The starting design is a 94-residue minibinder that rests its second and third helices against strands and loops of ureidoglycolate hydrolase from Pseudomonadota.

Target: MFTGEWQGDILYGRNDAVGGHYVLGWSTDPQSASAAHQTAPRDQVLLWHMNYHPDGGQLFFPLENKPFIVPVAMPGDDLKPDDIIALWCDGAQGLYIHPNIWHEGIFPVEDSQRFLDRQGRVHARVSCDIGAEFGVYLSCPLKL

Starting binder: QSLLDEVVDLSLEYYREQMPEHPIPDLTPAKAAKLRLILKAVIIAEVPDEEWRRARAGLAAGGGSGRLSEDQIKRMAVPSLLDTIKELSEALAQ

Folding the sequences together gives this model.
């Protein structure tokens, strides 16, 4: 089970099999972002990381009927910022990501959302740190 | 998709048989429908096309049975489907 949770300006991901949090993104510049910041409406999430795995697909299915965003890109080790699109999902259905498709988990639009997160066999995972590779973070709008 | 519905039904029967210490909680009709919807998605995502072809061929050859065998369910039920039913049903209950 995967939970995405906003705390102030910071979006955290948590897998129930792992006790800690990891940062999925921010609603403002990372140097200014605060988990204690007021709960004003968020306009965006800044994307810093993408990955793919060649030997298994991944199913994300929301437990709540709330909208969420999934950044994706077509296969290719020469990933560029322009290749990345943000999928808007209304929360009524799940999303199956085929092997080799670049992606990152799951940006809830509301304060939190729970997902069934099922991966196939993952013996290899390829990651891209967009900030380190391209010197930018990519904005994903939180509104249509 | 009567075959997919049958696989879900038989998977839930198999779960009840194998997991008596972890009964599915009483779920509202909406949450029970959500459980079924998610299980359908998992089964579609994880059961290979070859197993679907075998299941369809077995039903056609059997003619009058109209029901998958326990062995076919075990082949179509991917590893951890029992754990998935437990996890989902508990999460949907609260």
């Amino acid at each position: 089970m995967f939970t995405g949770e906003w705390q102030g300006d910071i979006l955290y991901g948590r897998n129930d099999a792992v006790g800690g949090h990891y940062v999925l993104g921010w609603s403002t510049d990372p140097q200014s972002a605060s988990a204690a910041h007021q709960t004003a409406p968020r306009d965006q999430v800044l994307l810093w990381h993408m990955n793919y795995h060649p030997d298994g697909g991944q199913l994300f299915f929301p437990l709540e009927n709330k909208p969420f965003i999934v950044p994706v890109a077509m296969p290719g080790d020469d990933l560029k910022p322009d290749d990345i699109i943000a999928l808007w999902c209304d929360g009524a259905q799940g999303l199956y990501i085929h092997p080799n498709i670049w992606h990152e988990g799951i940006f809830p639009v509301e304060d939190s959302q729970r997902f069934l997160d099922r991966q196939g066999r993952v013996h290899a995972r390829v990651s891209c740190d967009i900030g380190a590779e391209f010197g930018v973070y990519l904005s994903c709008p939180l509104k249509l | 998709q009567s075959l997919l519905d049958e696989v879900v039904d038989l998977s839930l029967e198999y779960y009840r048989e194998q997991m008596p210490e972890h009964p599915i909680p009483d779920l509202t009709p909406a949450k029970a429908a959500k459980l079924r919807l998610i299980l359908k998605a998992v089964i579609i995502a994880e059961v290979p096309d070859e197993e679907w072809r075998r299941a369809r061929a077995g039903l056609a050859a059997g003619g009058g049975s109209g029901r998958l065998s326990e062995d076919q369910i075990k082949r179509m039920a991917v590893p951890s489907l029992l754990d998935t039913i437990k996890e989902l049903s508990e999460a949907l209950a609260q």

All structures and binding effects here are computed, not measured.

On binder helix 2, L37, I38 and A41 gather around target F61, A45 meets target Y96, and K34 hydrogen-bonds to target N65. Binder I38, T84 and L88 cover target L116, while target R118 forms a salt bridge with binder E46 and hydrogen bonds with binder S80 and T84. Each mutant is made from the best binder so far, called the parent.

Do A41M, T84S, A91V and L92W push the binder's affinity up or down?

Result: Far down, by prediction. No reliable pose emerges. Methionine may crowd the place where binder A41 meets target F61, but any of the four replacements could contribute.

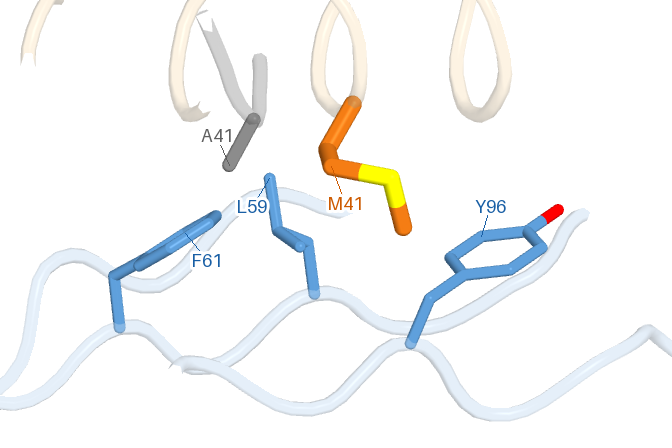
A41M beside target L59, F61 and Y96, with the old side chain gray, the new one orange and target residues blue. Each close-up shows one of several predicted models, with close polar atoms joined by dashes; the text goes by what most predictions agree on, which may be fewer bonds.

How would A41I and T84S change the binder's engagement with the target?

Result: Predicted engagement is much weaker, and the binder's placement is uncertain. Isoleucine adds branched bulk facing target F61, while serine removes a methyl group from a side chain lying against target L116. Either could spoil the fit.

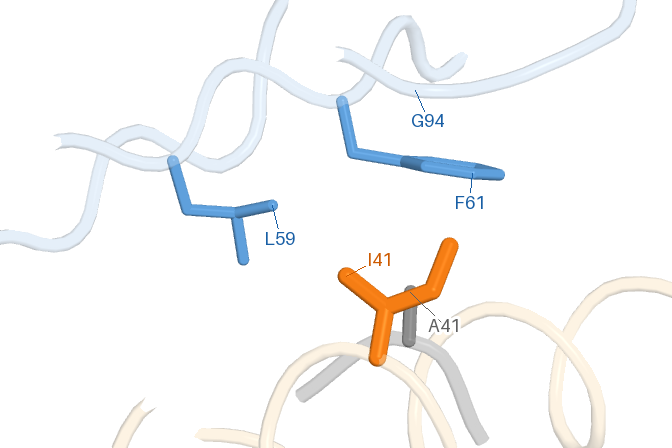
A41I with target L59, F61 and G94.

Can you tell whether L37K, S80K, T84L and A91E damage the interface?

Result: Yes, binding is expected to suffer. Binder E91 gains a salt bridge to target R114, and binder K37 a hydrogen bond to the backbone of target A92. However, binder positions 80 and 84 lose their hydrogen bonds to target R118, and binder I38 and L88 leave target L116. The losses apparently outweigh the gains.

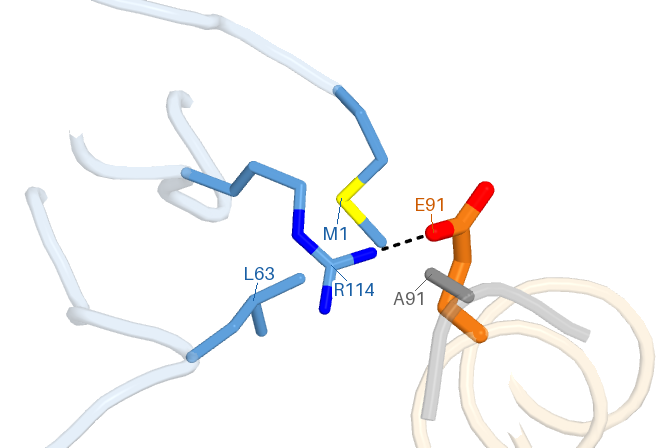
A91E with target M1, L63 and R114.

Do L37M, S80E, E87K and A91W strengthen or weaken the complex?

Result: They greatly weaken the modelled complex, leaving no dependable pose. In the parent, binder E87 hydrogen-bonds to the backbone of target M1, and the backbone of binder A91 to target R114. A reversed charge and a large ring could disturb this stretch of helix 3.

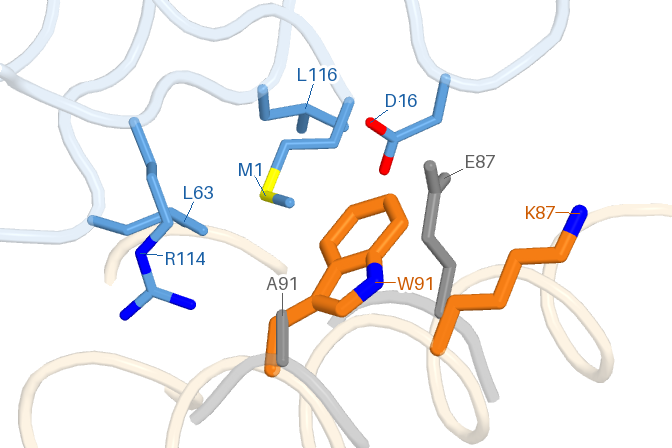
A91W and E87K with target M1, D16, L63, R114 and L116.

In your opinion, do E46M and W52R move affinity up or down?

Result: Up, in the prediction, and this mutant becomes the parent. Binder W52 had no lasting contact, whereas R52 hydrogen-bonds to target Y96 and lies against target P99, as suits a long side chain with a polar tip. Binder A45, P48 and D49 gain contacts with target L59, Y96 and G57, respectively. This broader grip seems to outweigh losing the contacts of binder E46 and V42 with target R118, though neither replacement is tested alone.

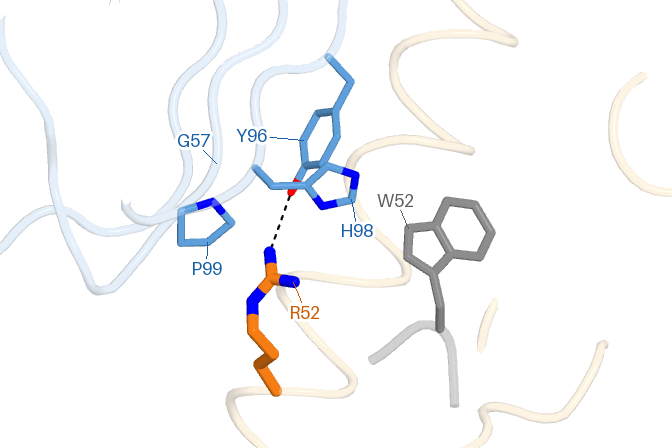
W52R, with the old binder laid onto the new pose, beside target G57, Y96, H98 and P99.

What would I38V, A45S, E87D and A91L do to engagement?

Result: They sharply weaken computed engagement, and the binder cannot be placed with confidence. Valine shortens the reach toward target F61 and L116, serine puts a hydroxyl near hydrophobic target L59, and aspartate may fall short of the salt bridge that binder E87 now makes with target R118.

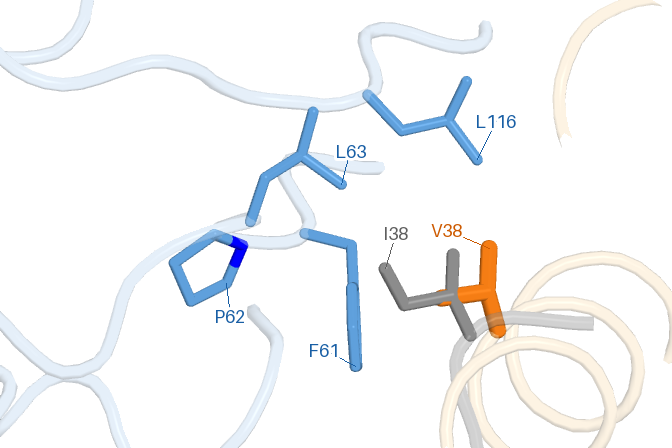
I38V with target F61, P62, L63 and L116.

Would A41I, P48M, D49M and L92R harm the interface?

Result: Yes, predicted binding suffers badly, with no trustworthy pose. Methionine cannot reproduce the hydrogen bonding of binder D49, which engages target Y96 and the backbone of target G57. Arginine also brings charge to a hydrophobic contact with target L63. Both are plausible causes, as is bulk at binder position 41.

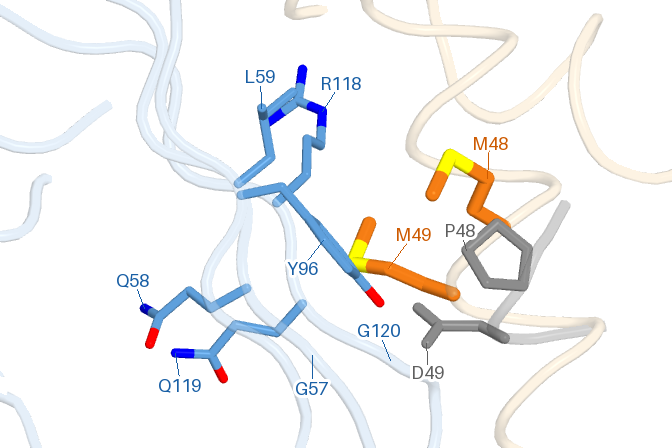
D49M and P48M with nearby target residues, including G57, L59, Y96 and R118.

Does A45L strengthen or weaken the complex?

Result: It is predicted to weaken it greatly. Binder A45 fits against target L59 and Y96, and with leucine no convincing pose remains. Since both side chains are hydrophobic and nothing else changes, lack of room is the likely reason.

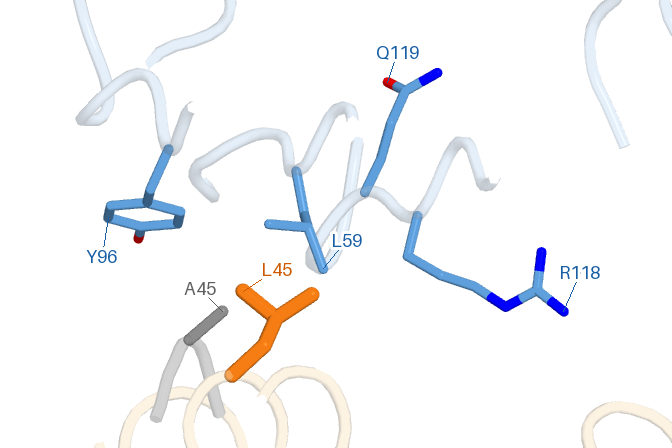
A45L with target L59, Y96, R118 and Q119.

Which way do I38F, A41S, D49E and Q94E push affinity?

Result: Steeply down, as modelled, and the pose is unresolved. Two binder residues touching target F61 change, one growing and one turning polar. Glutamate keeps the charge of binder D49, but its extra length may misalign the hydrogen bonds to target G57 and Y96.

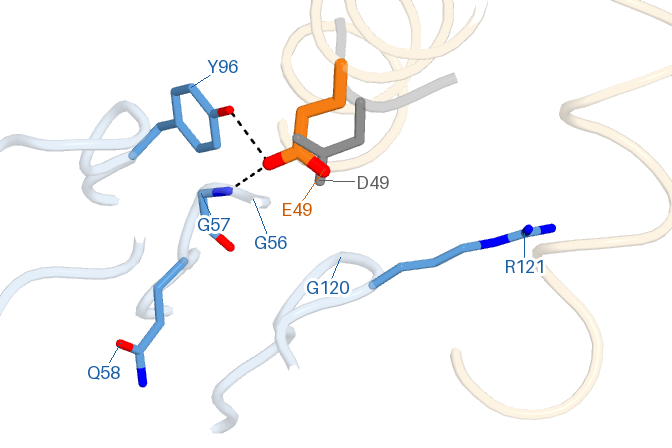
D49E with nearby target residues, including G57, Y96 and R121.

How would I44R change engagement with the target?

Result: It strengthens predicted engagement and is carried forward. Neither isoleucine nor arginine at this helix 2 position touches the target consistently, so the contacts do not explain the gain.

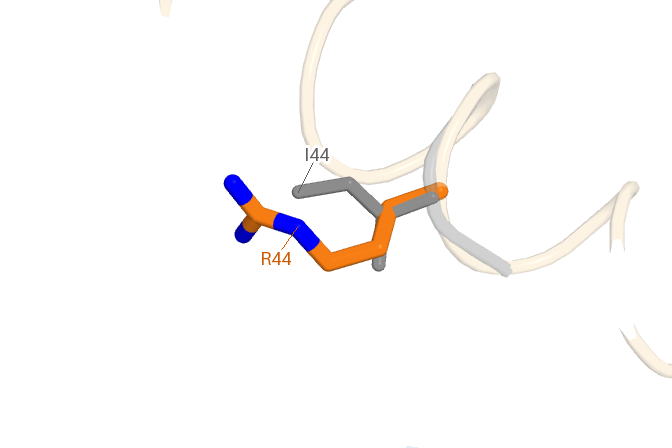
I44R, with no target residue close enough to draw.

Would you say that L37Y, R52E, L88Y and Q94E damage the interface?

Result: Yes, binding is expected to suffer severely, and no clear pose is found. Tyrosines may be too large where binder leucines met target F61 and L116. Glutamate, shorter than arginine and opposite in charge, probably also gives up the hold on target Y96 and P99.

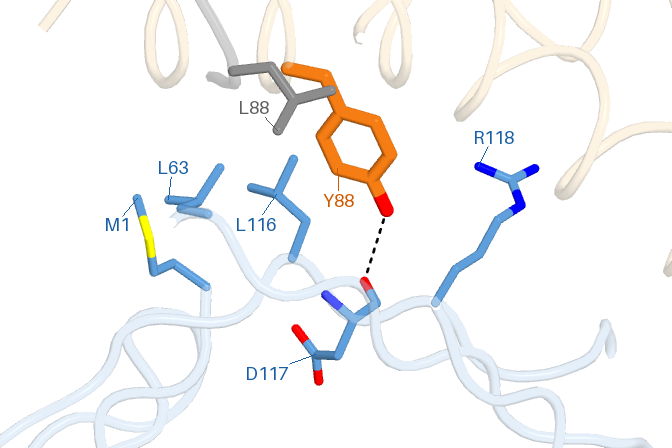
L88Y with target M1, L63, L116, D117 and R118.

Is the complex stronger or weaker with L3F, H22Y, P29A and P48V?

Result: Stronger, by prediction, and all four join the parent. Only binder position 48 has a steady contact, meeting target Y96 before and after. Removing two prolines from helix 2 may help it hold its shape, since proline lacks a backbone hydrogen-bond donor, but no single replacement can be credited.

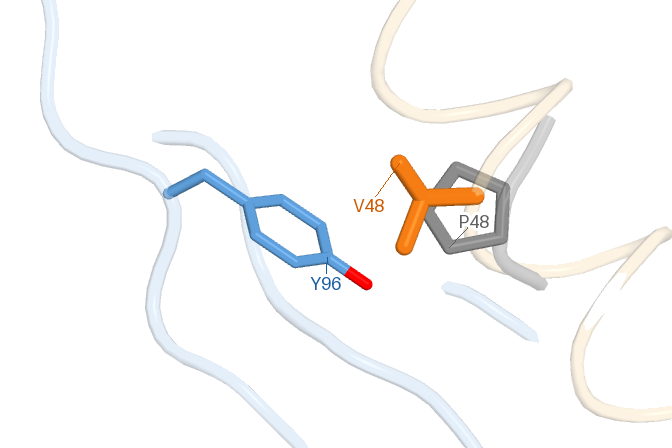
P48V with target Y96.

Do L37G, V42A, A45V and T84K raise or lower affinity?

Result: They lower computed affinity a great deal. Binder G37 and A42 only graze target F61 and L59, respectively, and binder K84 loses threonine's contacts with target L116 and R118. Binder V45 still meets target L59 and Y96. New contacts, including a salt bridge from binder D49 to target R118, apparently cannot repay the lost packing.

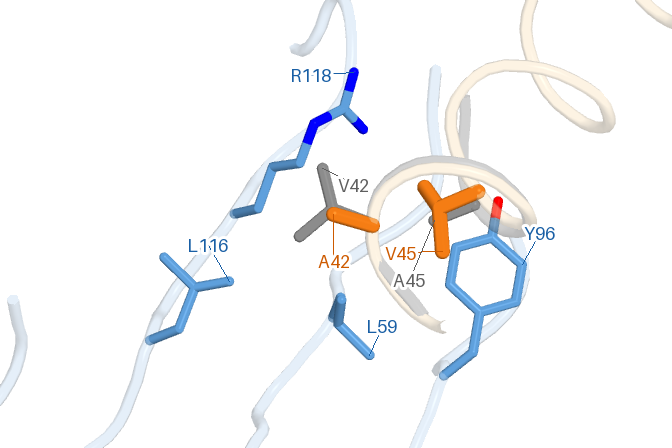
A45V and V42A with target L59, Y96, L116 and R118.

How does engagement respond to A57E and A77V?

Result: Predicted engagement is about the same, so the parent stays. Neither position keeps in contact with the target. Elsewhere, target R118 trades its salt bridge from binder E87 to binder D49, and binder T84 loses some contacts, suggesting that this region tolerates some rearrangement.

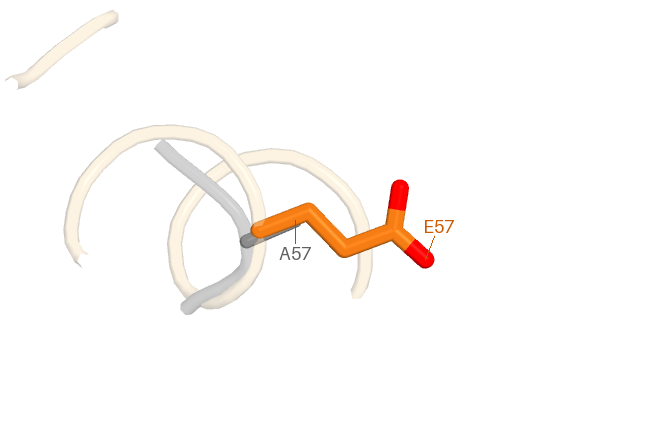
A57E, with no target residue near enough to show.

Do A41M and Q94E hurt the interface?

Result: Yes, modelled binding suffers. Binder M41 keeps alanine's contacts with target L59 and F61 and also reaches target Y96, but binder L92 comes away from target L63. Binder position 94 only brushes target R114 either way. Methionine may wedge the surfaces apart, although an effect of the added charge cannot be excluded.

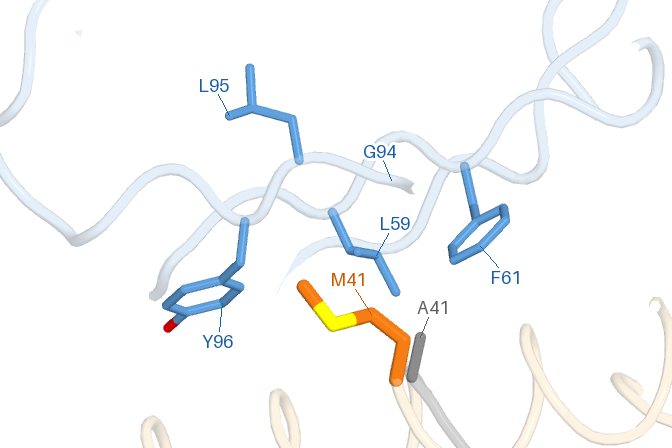
A41M with target L59, F61, G94, L95 and Y96.

Do K34A, L37M, E87P and L88M strengthen or weaken the complex?

Result: They weaken the predicted complex drastically, leaving its arrangement uncertain. Alanine cannot make the hydrogen bond from binder K34 to target N65. Proline removes the charge paired with target R118 and may distort helix 3.

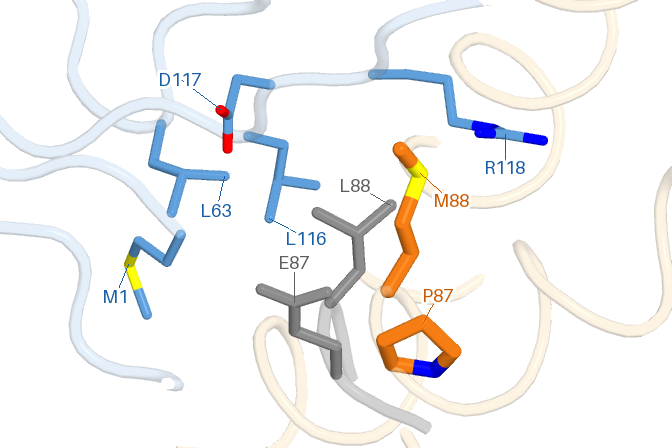
L88M and E87P with target M1, L63, L116, D117 and R118.

Would you expect K31Q to push affinity up or down?

Result: Neither direction, it seems from the prediction, and the parent is kept. This helix 2 position has no persistent target contact with either polar side chain, which fits the lack of effect.

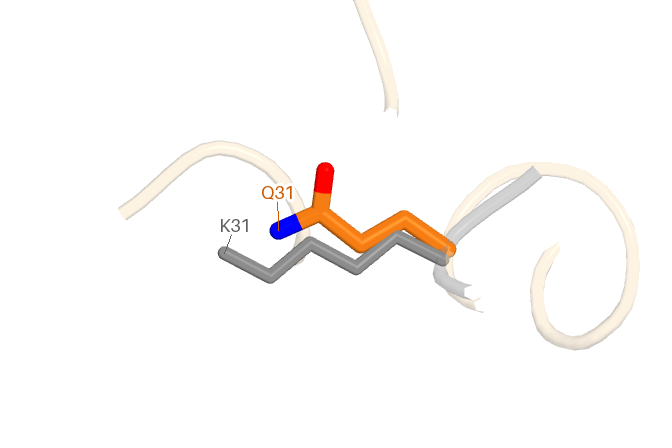
K31Q, with no target residue within drawing distance.

The best design carries L3F, H22Y, P29A, I44R, E46M, P48V and W52R. It has a confidently modelled interface and is predicted to bind far better than the start.

Final binder: QSFLDEVVDLSLEYYREQMPEYPIPDLTAAKAAKLRLILKAVIRAMVVDEERRRARAGLAAGGGSGRLSEDQIKRMAVPSLLDTIKELSEALAQ

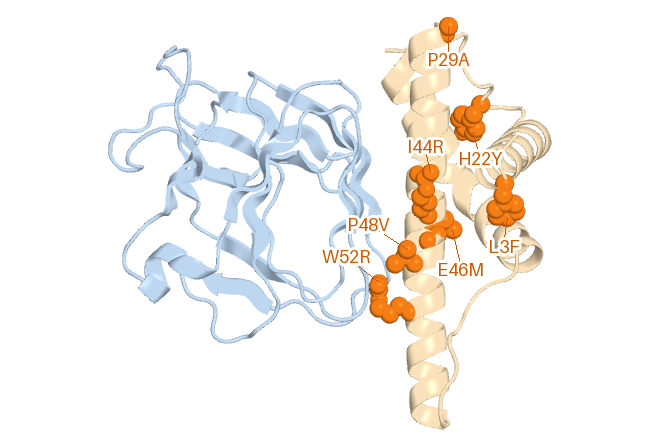
The whole final complex, with the target pale blue, the binder pale orange and side chains that differ from the start as orange spheres.

The predictions favor a closely fitted hydrophobic face on helix 2, with binder L37, I38 and V42 covering the patch around target F61 and L59, and small alanines at binder positions 41 and 45. Around target Y96, they favor binder V48 for packing and binder D49 and R52 for hydrogen bonds. At the other end, the long polar side chain of binder K34 reaches target N65.

On helix 3, they favor polar partners for target R118, supplied by binder T84 and E87, and leucines at binder positions 88 and 92 against target L116 and L63. Binder R44 is also favored, though it makes no steady contact.

The clearest thing to avoid is bulk at binder position 45. Mutants with several replacements also argue, less directly, against enlarging binder A41, trimming the hydrophobic face, or giving up the hydrogen bonds to target Y96.